How does a binder cover an oily patch bordered by positive charge? This site, on a polyketide cyclase / dehydrase and lipid transport protein from Actinomycetes, combines nonpolar helical surface with a neighbouring strand and loop, and both regions carry arginine. A partner has to fit the nonpolar side chains while accommodating charges that are costly to shield from water.

The target sequence is: MLTVEESIVIDKPRMEVWEFMTDPDNVPVYSSNIVEYEVVSGGKQEAGRICRGAVKVAGRRLELTDEMVECEAGVKVRYVSTDATIPYTLSLRYEDEGSGTRLTWHQESESLKGVFKFADPIVLKLYARDVRSNLEKAKTILES

The starting binder is a 112-residue nanobody: EVQLVESGGGLVQAGGSLRLSCVASGIKEKLGWAAWYRQPPGNERDWVATILDDLTRYADSVKGRFTVSRDNAKNTLYLQMNSLEPEDTATYYCWDFFRKIWGQGTLVTVSS

This is the structural model for those sequences.
């Protein structure tokens, strides 16, 4: 199991951060990798939402489908991929920090198998870089 | 059909250098996530080096001696091997993580 966890403080209230981050239209805006992300079933900001999209990784377009499996407004969301080249679970948690929000991004994915597991550390480096970039971009947009 | 073809193997004395190439054909996309593996005679296939986007990583046994690189215009993956040792003797394979395909291999023999 590959795990990445990063946090950032955003000078906005939890509900505003949550609403921005969970809106599917905003995902390609703050993500450096996700280029398409649209609801194909369910409501935009509620558990049971299914999205289909695409991510660019190392110059390659990879299609994905995920489900929002947990959703508590201003507190947390959890996504689980239902079809992805590298399956993932993504949890976002929102906590008050002064008048702002501490946003925590926790991402899990399966380890590679057999002789390919030796690539796990380079995949972790890529994930950590991308997660940090996404958080910084979201902060910049929200605080602008 | 998508194929990976390794070349550049051969016989070399200990301390020498070789540069391996892996050319991808039938592919429109880059070799963005690829690796070199090697199979010593009578042994299992071992990981040597991985390149993912601009990130590289190496097995401890080759770190400092081998360098993986990519030429996206030629759709080619390289492995520069310096300070070769007899223990580096193996058939070297390239691997494409996205397409999950191997090349056919190129033999490297390092004599003492």
């Amino acid at each position: 199991m590959l795990t990445v966890e990063e946090s950032i403080v955003i000078d906005k209230p939890r509900m505003e951060v949550w609403e921005f981050m969970t809106d599917p239209d905003n995902v390609p805006v703050y993500s450096s990798n996700i280029v398409e992300y649209e609801v194909v079933s369910g409501g935009k900001q509620e558990a049971g939402r299914i999205c289909r999209g695409a991510v660019k990784v190392a110059g390659r377009r990879l299609e994905l489908t995920d489900e929002m499996v947990e959703c508590e407004a201003g507190v947390k969301v959890r996504y689980v991929s239902t079809d992805a080249t590298i399956p993932y679970t993504l949890s976002l948690r929102y906590e008050d920090e002064g008048s702002g929000t501490r946003l925590t991004w926790h991402q899990e994915s399966e380890s590679l198998k057999g002789v390919f597991k030796f690539a796990d550390p380079i995949v972790l480096k890529l994930y950590a870089r991308d997660v940090r970039s996404n958080l910084e971009k979201a902060k910049t947009i929200l605080e602008s | 059909e998508v194929q990976l073809v390794e070349s550049g193997g051969g016989l070399v004395q200990a301390g020498g250098s070789l540069r391996l190439s892996c050319v991808a054909s039938g592919i429109k996309e880059k070799l963005g996530w690829a690796a070199w593996y090697r199979q010593p005679p009578g042994n299992e296939r071992d990981w040597v080096a991985t390149i993912l986007d601009d990130l590289t990583r190496y097995a401890d046994s080759v770190k400092g001696r081998f360098t993986v690189s990519r030429d996206n215009a030629k759709n080619t993956l390289y492995l520069q091997m310096n300070s070769l040792e007899p223990e580096d003797t193996a058939t070297y394979y390239c691997w494409d993580f996205f397409r999950k395909i191997w090349g056919q291999g190129t033999l490297v023999t390092v004599s003492s």

Numbering runs sequentially along each chain and follows no antibody scheme. All structures and binding changes here come from computation, and none has been observed experimentally. Each round mutates the template, meaning the best design so far, and is compared with it.

## Round 1: D53S

What happens when D53S puts a small, neutral side chain into CDR2? Predicted binding is much weaker, and the template stays. The binder's D53 rests against target A58 and forms a salt bridge with target R129. Serine is shorter and uncharged, and the variant cannot be placed reliably. Losing the charge pair may matter in this particular template, though that is only an inference.

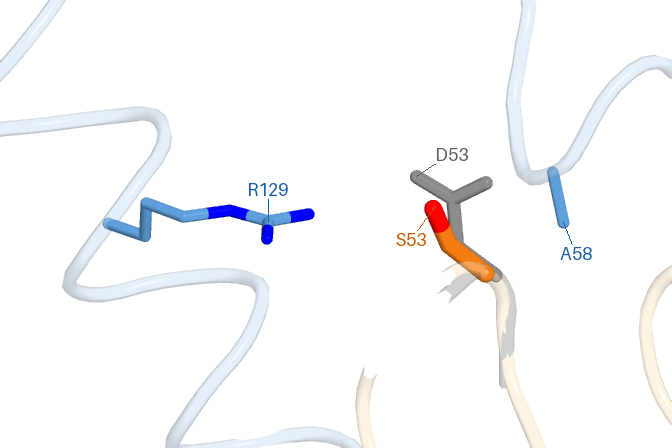
D53S, laid onto the earlier pose near target A58 and R129, with the old side chain gray, the new one orange and target residues blue. Dashes in these pictures mark polar contacts in a single prediction; only those that persist from model to model count as bonds in the text.

## Round 2: D53N

How does D53N fare at the same position? It scores far below the template and is set aside. Asparagine keeps roughly the shape of aspartate but swaps its charge for an amide, and no dependable pose emerges. Shape alone seems unable to replace the pairing with target R129 in this setting.

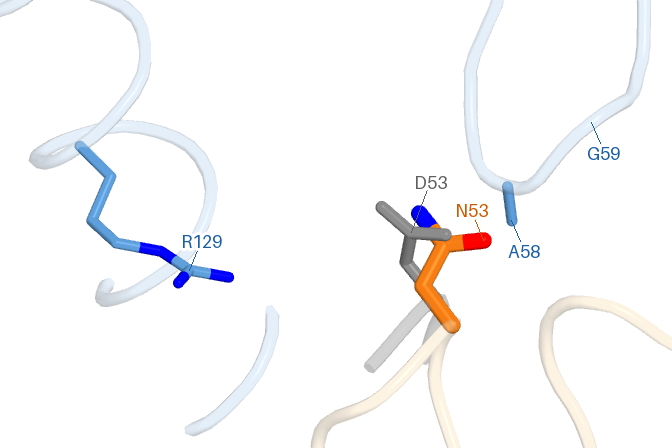
D53N with target A58, G59 and R129.

## Round 3: E29D/D53E

What if E29D/D53E shortens an acid in CDR1 and lengthens one in CDR2? Predicted binding is improved, and this becomes the template. Where the binder's E29 merely leans on target R60, D29 forms a salt bridge with it. Binder E53 keeps the contacts with target A58 and R129 and adds a hydrogen bond to the A58 backbone. Either change could account for the gain, since they arrive together.

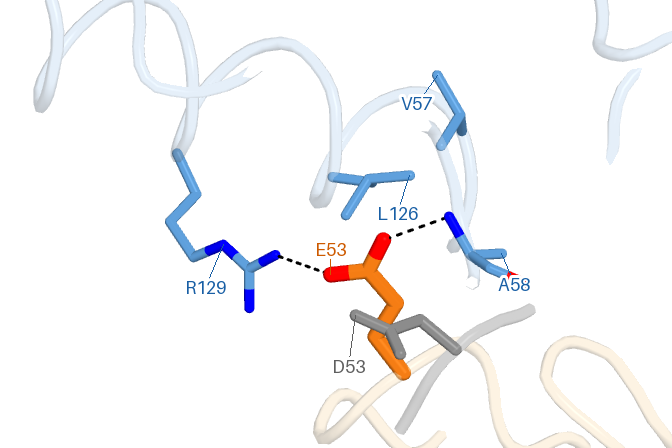
D53E with target V57, A58, L126 and R129.

## Round 4: E53N/R57A

What comes of E53N/R57A, which removes opposite charges from CDR2? The variant is predicted to bind far more weakly and is dropped. In the template, E53 engages target A58 and R129, while R57 lies against target P121 and I122. The variant has no trustworthy pose. The result resembles round 2, but the two mutations' effects cannot be separated.

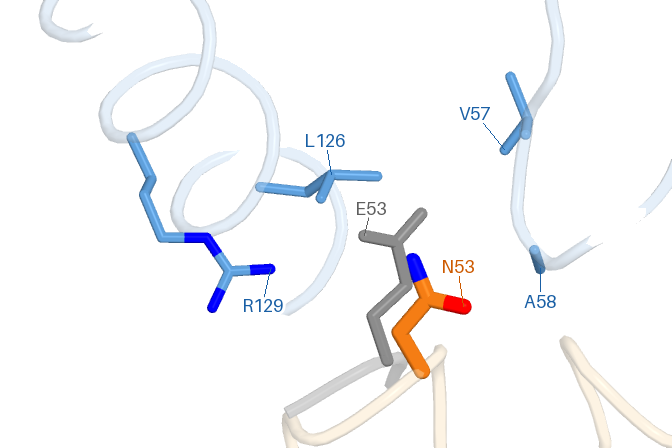
E53N with target V57, A58, L126 and R129.

## Round 5: R99D

Does reversing a CDR3 charge with R99D make a difference? Predicted binding is essentially unchanged, so the template stands. The binder's R99 sits near the like charge of target R60, and D99 turns that into a salt bridge. Meanwhile, binder D29 loses its own bridge to R60 and touches target G59. One charge pair appears to be traded for another.

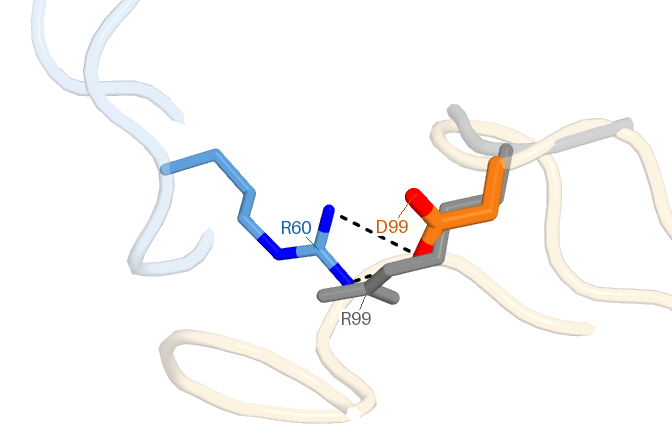
R99D beside target R60, with the old binder laid onto the new pose.

## Round 6: G32D

What does G32D do in CDR1? Predicted binding is sharply reduced, and glycine stays. The binder's G32 only grazes target A58, and the aspartate variant yields no reliable pose. There may be too little room for a side chain, or the loop may need a backbone shape that glycine adopts easily.

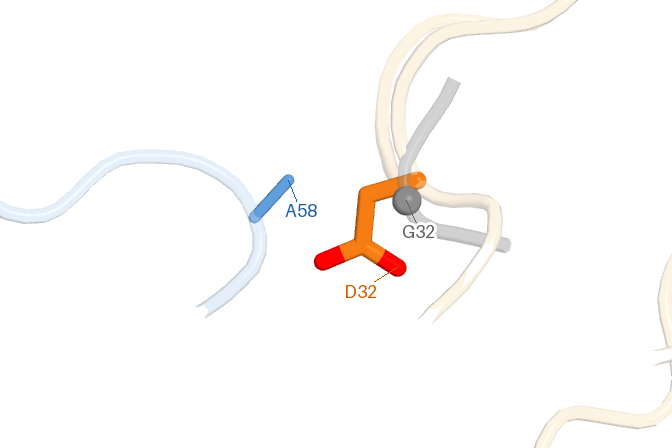
G32D next to target A58.

## Round 7: F98Y

How does the design respond when F98Y adds a hydroxyl in CDR3? It scores below the template, which is kept. The binder's F98 lies against target A58 and R60; Y98 keeps A58 and hydrogen-bonds to its backbone but leaves R60. Elsewhere, the D29 salt bridge and the E53 backbone hydrogen bond disappear, and binder W33 exchanges target L112 for A119. The new bond seems to cost more in rearrangement than it returns.

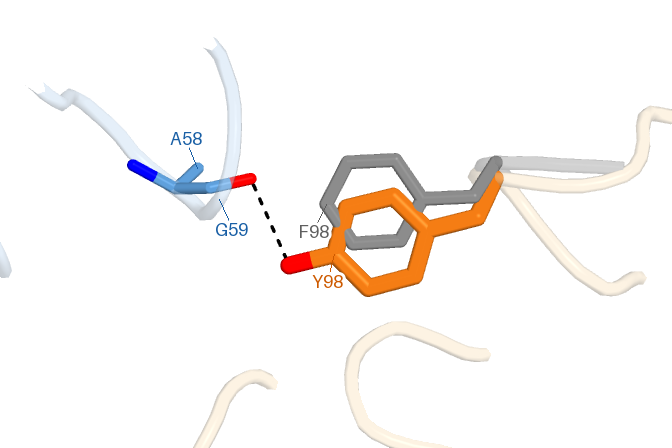
F98Y near target A58 and G59, with the old binder laid onto the new pose.

## Round 8: L52Y

What follows when L52Y brings an aromatic ring into CDR2? Predicted binding is far weaker, so leucine is retained. The binder's L52 nestles among target I122, V123 and L126, an entirely aliphatic stretch of helix surface. The tyrosine variant cannot be positioned with confidence. A longer, rigid side chain with a polar tip probably suits that space poorly.

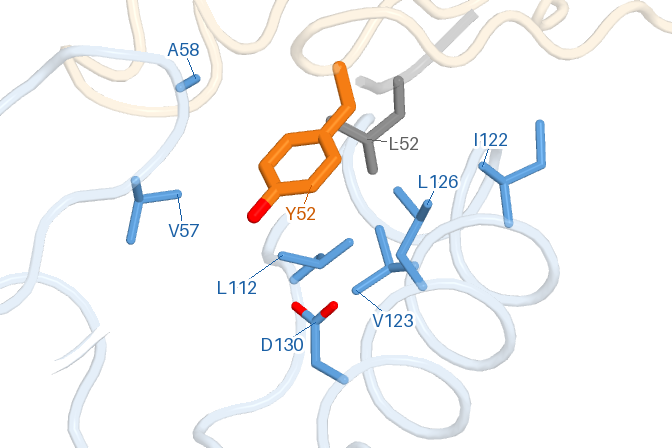
L52Y with target V57, A58, L112, I122, V123, L126 and D130.

## Round 9: G32I/F97Y

Where does G32I/F97Y, altering CDR1 and CDR3 together, leave the design? It scores well below the template and goes no further. Beforehand, binder G32 just brushes target A58 and F97 has no consistent partner; afterwards, the pose is uncertain. Round 6 makes the loss of glycine a plausible cause, but F97Y may also contribute.

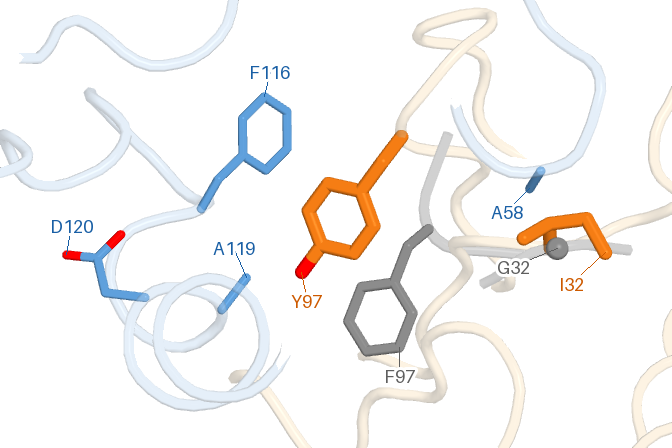
G32I/F97Y with target A58, F116, A119 and D120.

## Round 10: K100R

Does it matter if K100R exchanges one basic CDR3 residue for another? Predicted binding stays about level, and lysine remains. The binder's K100 makes no lasting target contact, whereas R100 hydrogen-bonds to the backbone of target K113. Such a bond may do little more than replace one with water.

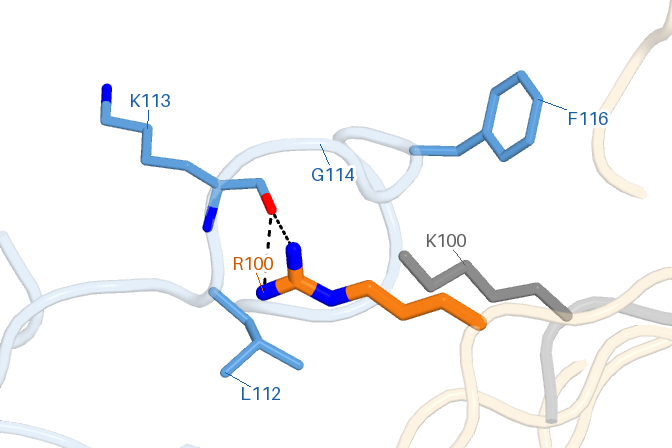
K100R with target L112, K113, G114 and F116.

## Round 11: T50G

What is the effect of removing a CDR2 side chain with T50G? The design is predicted to bind much more weakly, and the template holds. Binder T50 sits against target I122, and with glycine no convincing pose is found. The mutation may leave a gap beside the helix or loosen the binder's own backbone.

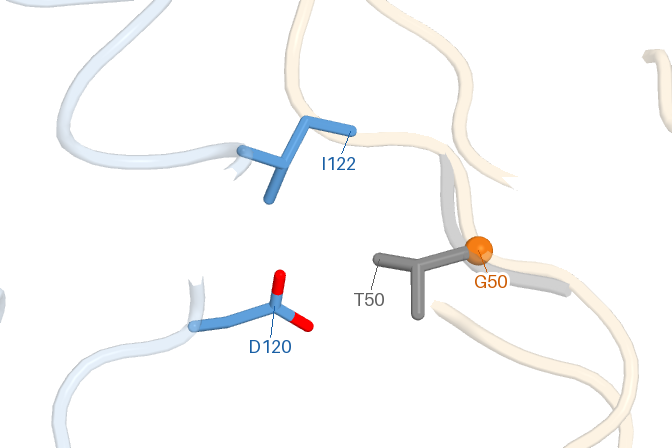
T50G, laid onto the earlier pose, with target D120 and I122.

## Round 12: R57D

How does a charge reversal in CDR2, R57D, turn out? Predicted binding is stronger, and the mutation joins the template. The binder's R57 touches target P121 and I122, while D57 touches only I122 and gains no salt bridge. These contacts do not explain the gain. A more negative binder may simply suit a helix bearing K125 and R129.

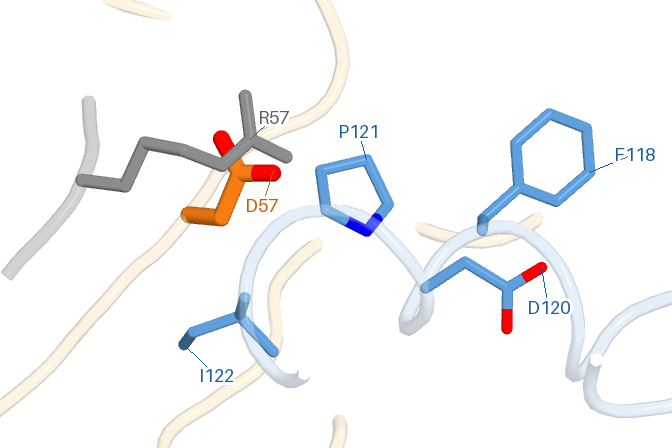
R57D with target F118, D120, P121 and I122.

## Round 13: W33F

What changes when W33F puts a smaller ring in CDR1? The variant scores about the same as the template and is not adopted. Binder W33 reaches target I86, L112 and V123; F33 keeps V123, gives up the other two and meets A119. Either ring appears able to serve this nonpolar area.

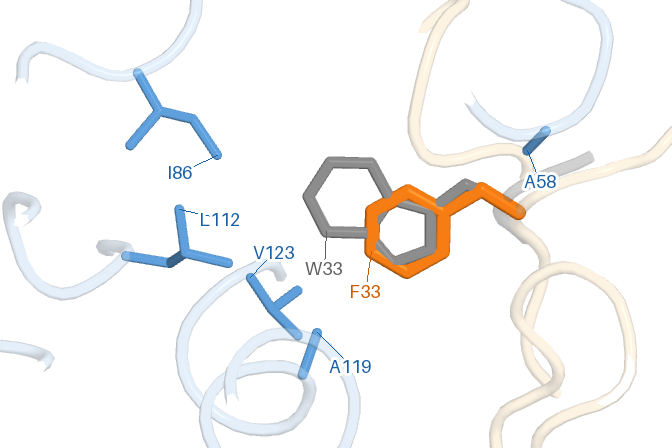
W33F with target A58, I86, L112, A119 and V123.

## Round 14: F98Y

How does F98Y behave now that the template carries D57? Predicted binding is reduced, and phenylalanine stays. Like F98, the binder's Y98 contacts target A58, R60 and L62, and it adds a hydrogen bond to the backbone of target V57. The contacts alone do not account for the loss. In both tyrosine rounds, the cost of taking the hydroxyl out of water may outweigh its new bond.

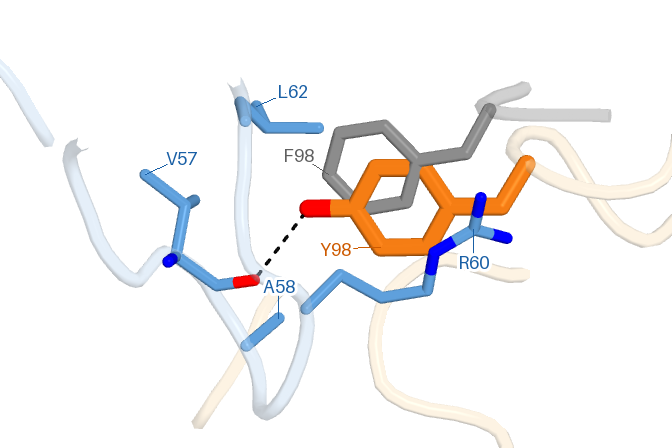
F98Y with target V57, A58, R60 and L62.

## Round 15: W33F/R99D

What happens when W33F/R99D combines two earlier mutations? The pair is predicted to bind more tightly, and both enter the template. Binder F33 meets target A119 in place of tryptophan's contacts with I86, L112 and V123. D99 replaces the like-charge encounter with target R60 by a salt bridge, this time with no accompanying loss at D29. W33F alone makes little difference on this template, and R99D is tested alone only on an earlier one, so the gain could reflect R99D in its new setting or the two acting together.

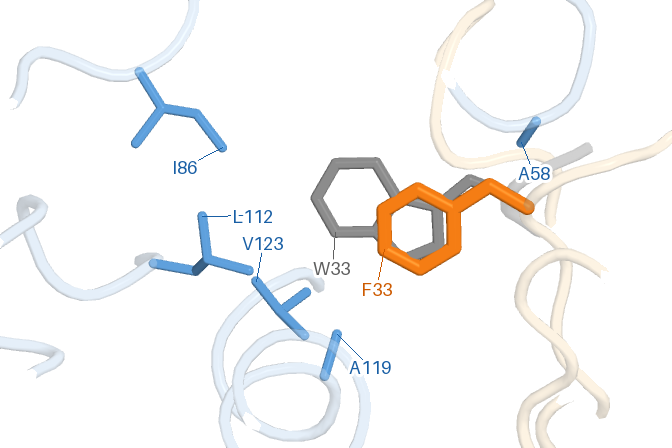
W33F with target A58, I86, L112, A119 and V123.

## Round 16: E53G

What does E53G do to this template's CDR2? Predicted binding is improved, and glycine is carried forward. Binder E53's salt bridge to target R129 and hydrogen bond to A58 vanish, and G53 scarcely reaches A58. The interface shifts: binder Y37 and W102 gain target F116, and F97 gains L112. Binder W95, F98 and K100 lose contact with V115, A58 and F116, respectively.

Position 53 therefore does not always need an acid. Glycine may let the loop settle in a way that serine and asparagine cannot, or the added D57 and D99 may make this charge dispensable.

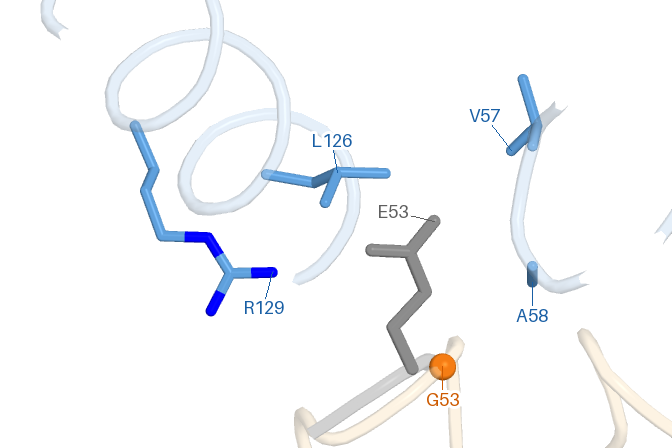
E53G with target V57, A58, L126 and R129.

## Round 17: T50L

What results when T50L places a larger, nonpolar side chain in CDR2? Predicted binding is weaker, and threonine is kept. The binder's T50 touches target I122, and L50 extends to F118 and A119 as well, but binder Y37 loses target F116. The extra bulk may nudge the helical surface away from the framework. Together with round 11, this suggests a modest side chain fits best.

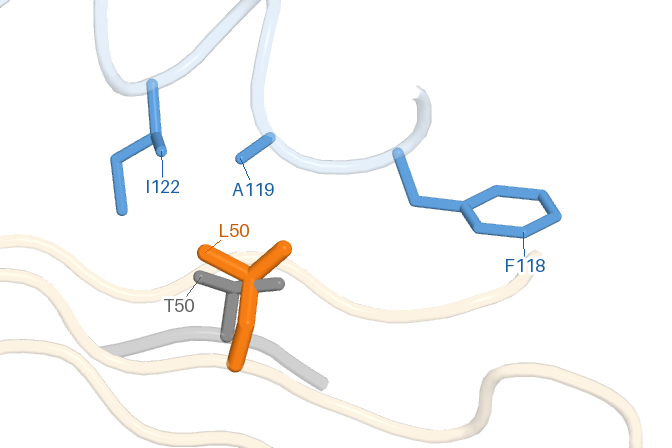
T50L with target F118, A119 and I122.

## What the predictions favor

The best design is the round 16 template, which differs from the start by E29D/W33F/D53G/R57D/R99D. Its predicted binding is much stronger than the starting nanobody's, and its interface is modelled with confidence.

Its sequence is: EVQLVESGGGLVQAGGSLRLSCVASGIKDKLGFAAWYRQPPGNERDWVATILGDLTDYADSVKGRFTVSRDNAKNTLYLQMNSLEPEDTATYYCWDFFDKIWGQGTLVTVSS

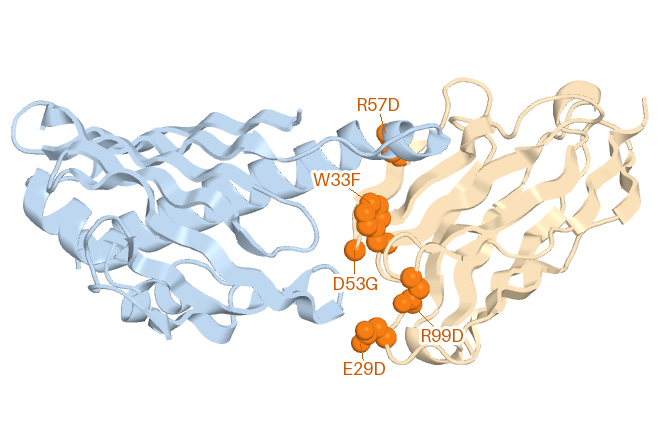
The final complex, with the target pale blue, the binder pale orange and side chains that differ from the start as orange spheres.

The predictions favor a nonpolar centre. Binder Y37, W95, F97 and W102 gather around target F116, with Y37 also hydrogen-bonding to the V115 backbone, and W47 covers F118. Binder F33, T50, L52 and L55 cover the helix from A119 to L126, while F98 meets target V57, R60 and L62. Several of these positions are never mutated, so their roles rest on the modelled structure alone.

Around that centre, the predictions favor acids: binder D29 and D99 pair with target R60, and D54 pairs with R129. Aspartate also outscores arginine at binder position 57. Position 53 depends on its setting, with an acid preferred to serine or asparagine early on and glycine preferred to glutamate later.

The changes to avoid, by these predictions, are replacing binder G32, putting tyrosine at 52 or 98, and swapping T50 for glycine or leucine. An added hydrogen bond or a wider contact does not by itself improve predicted binding, so each mutation is best judged by its effect on the whole interface.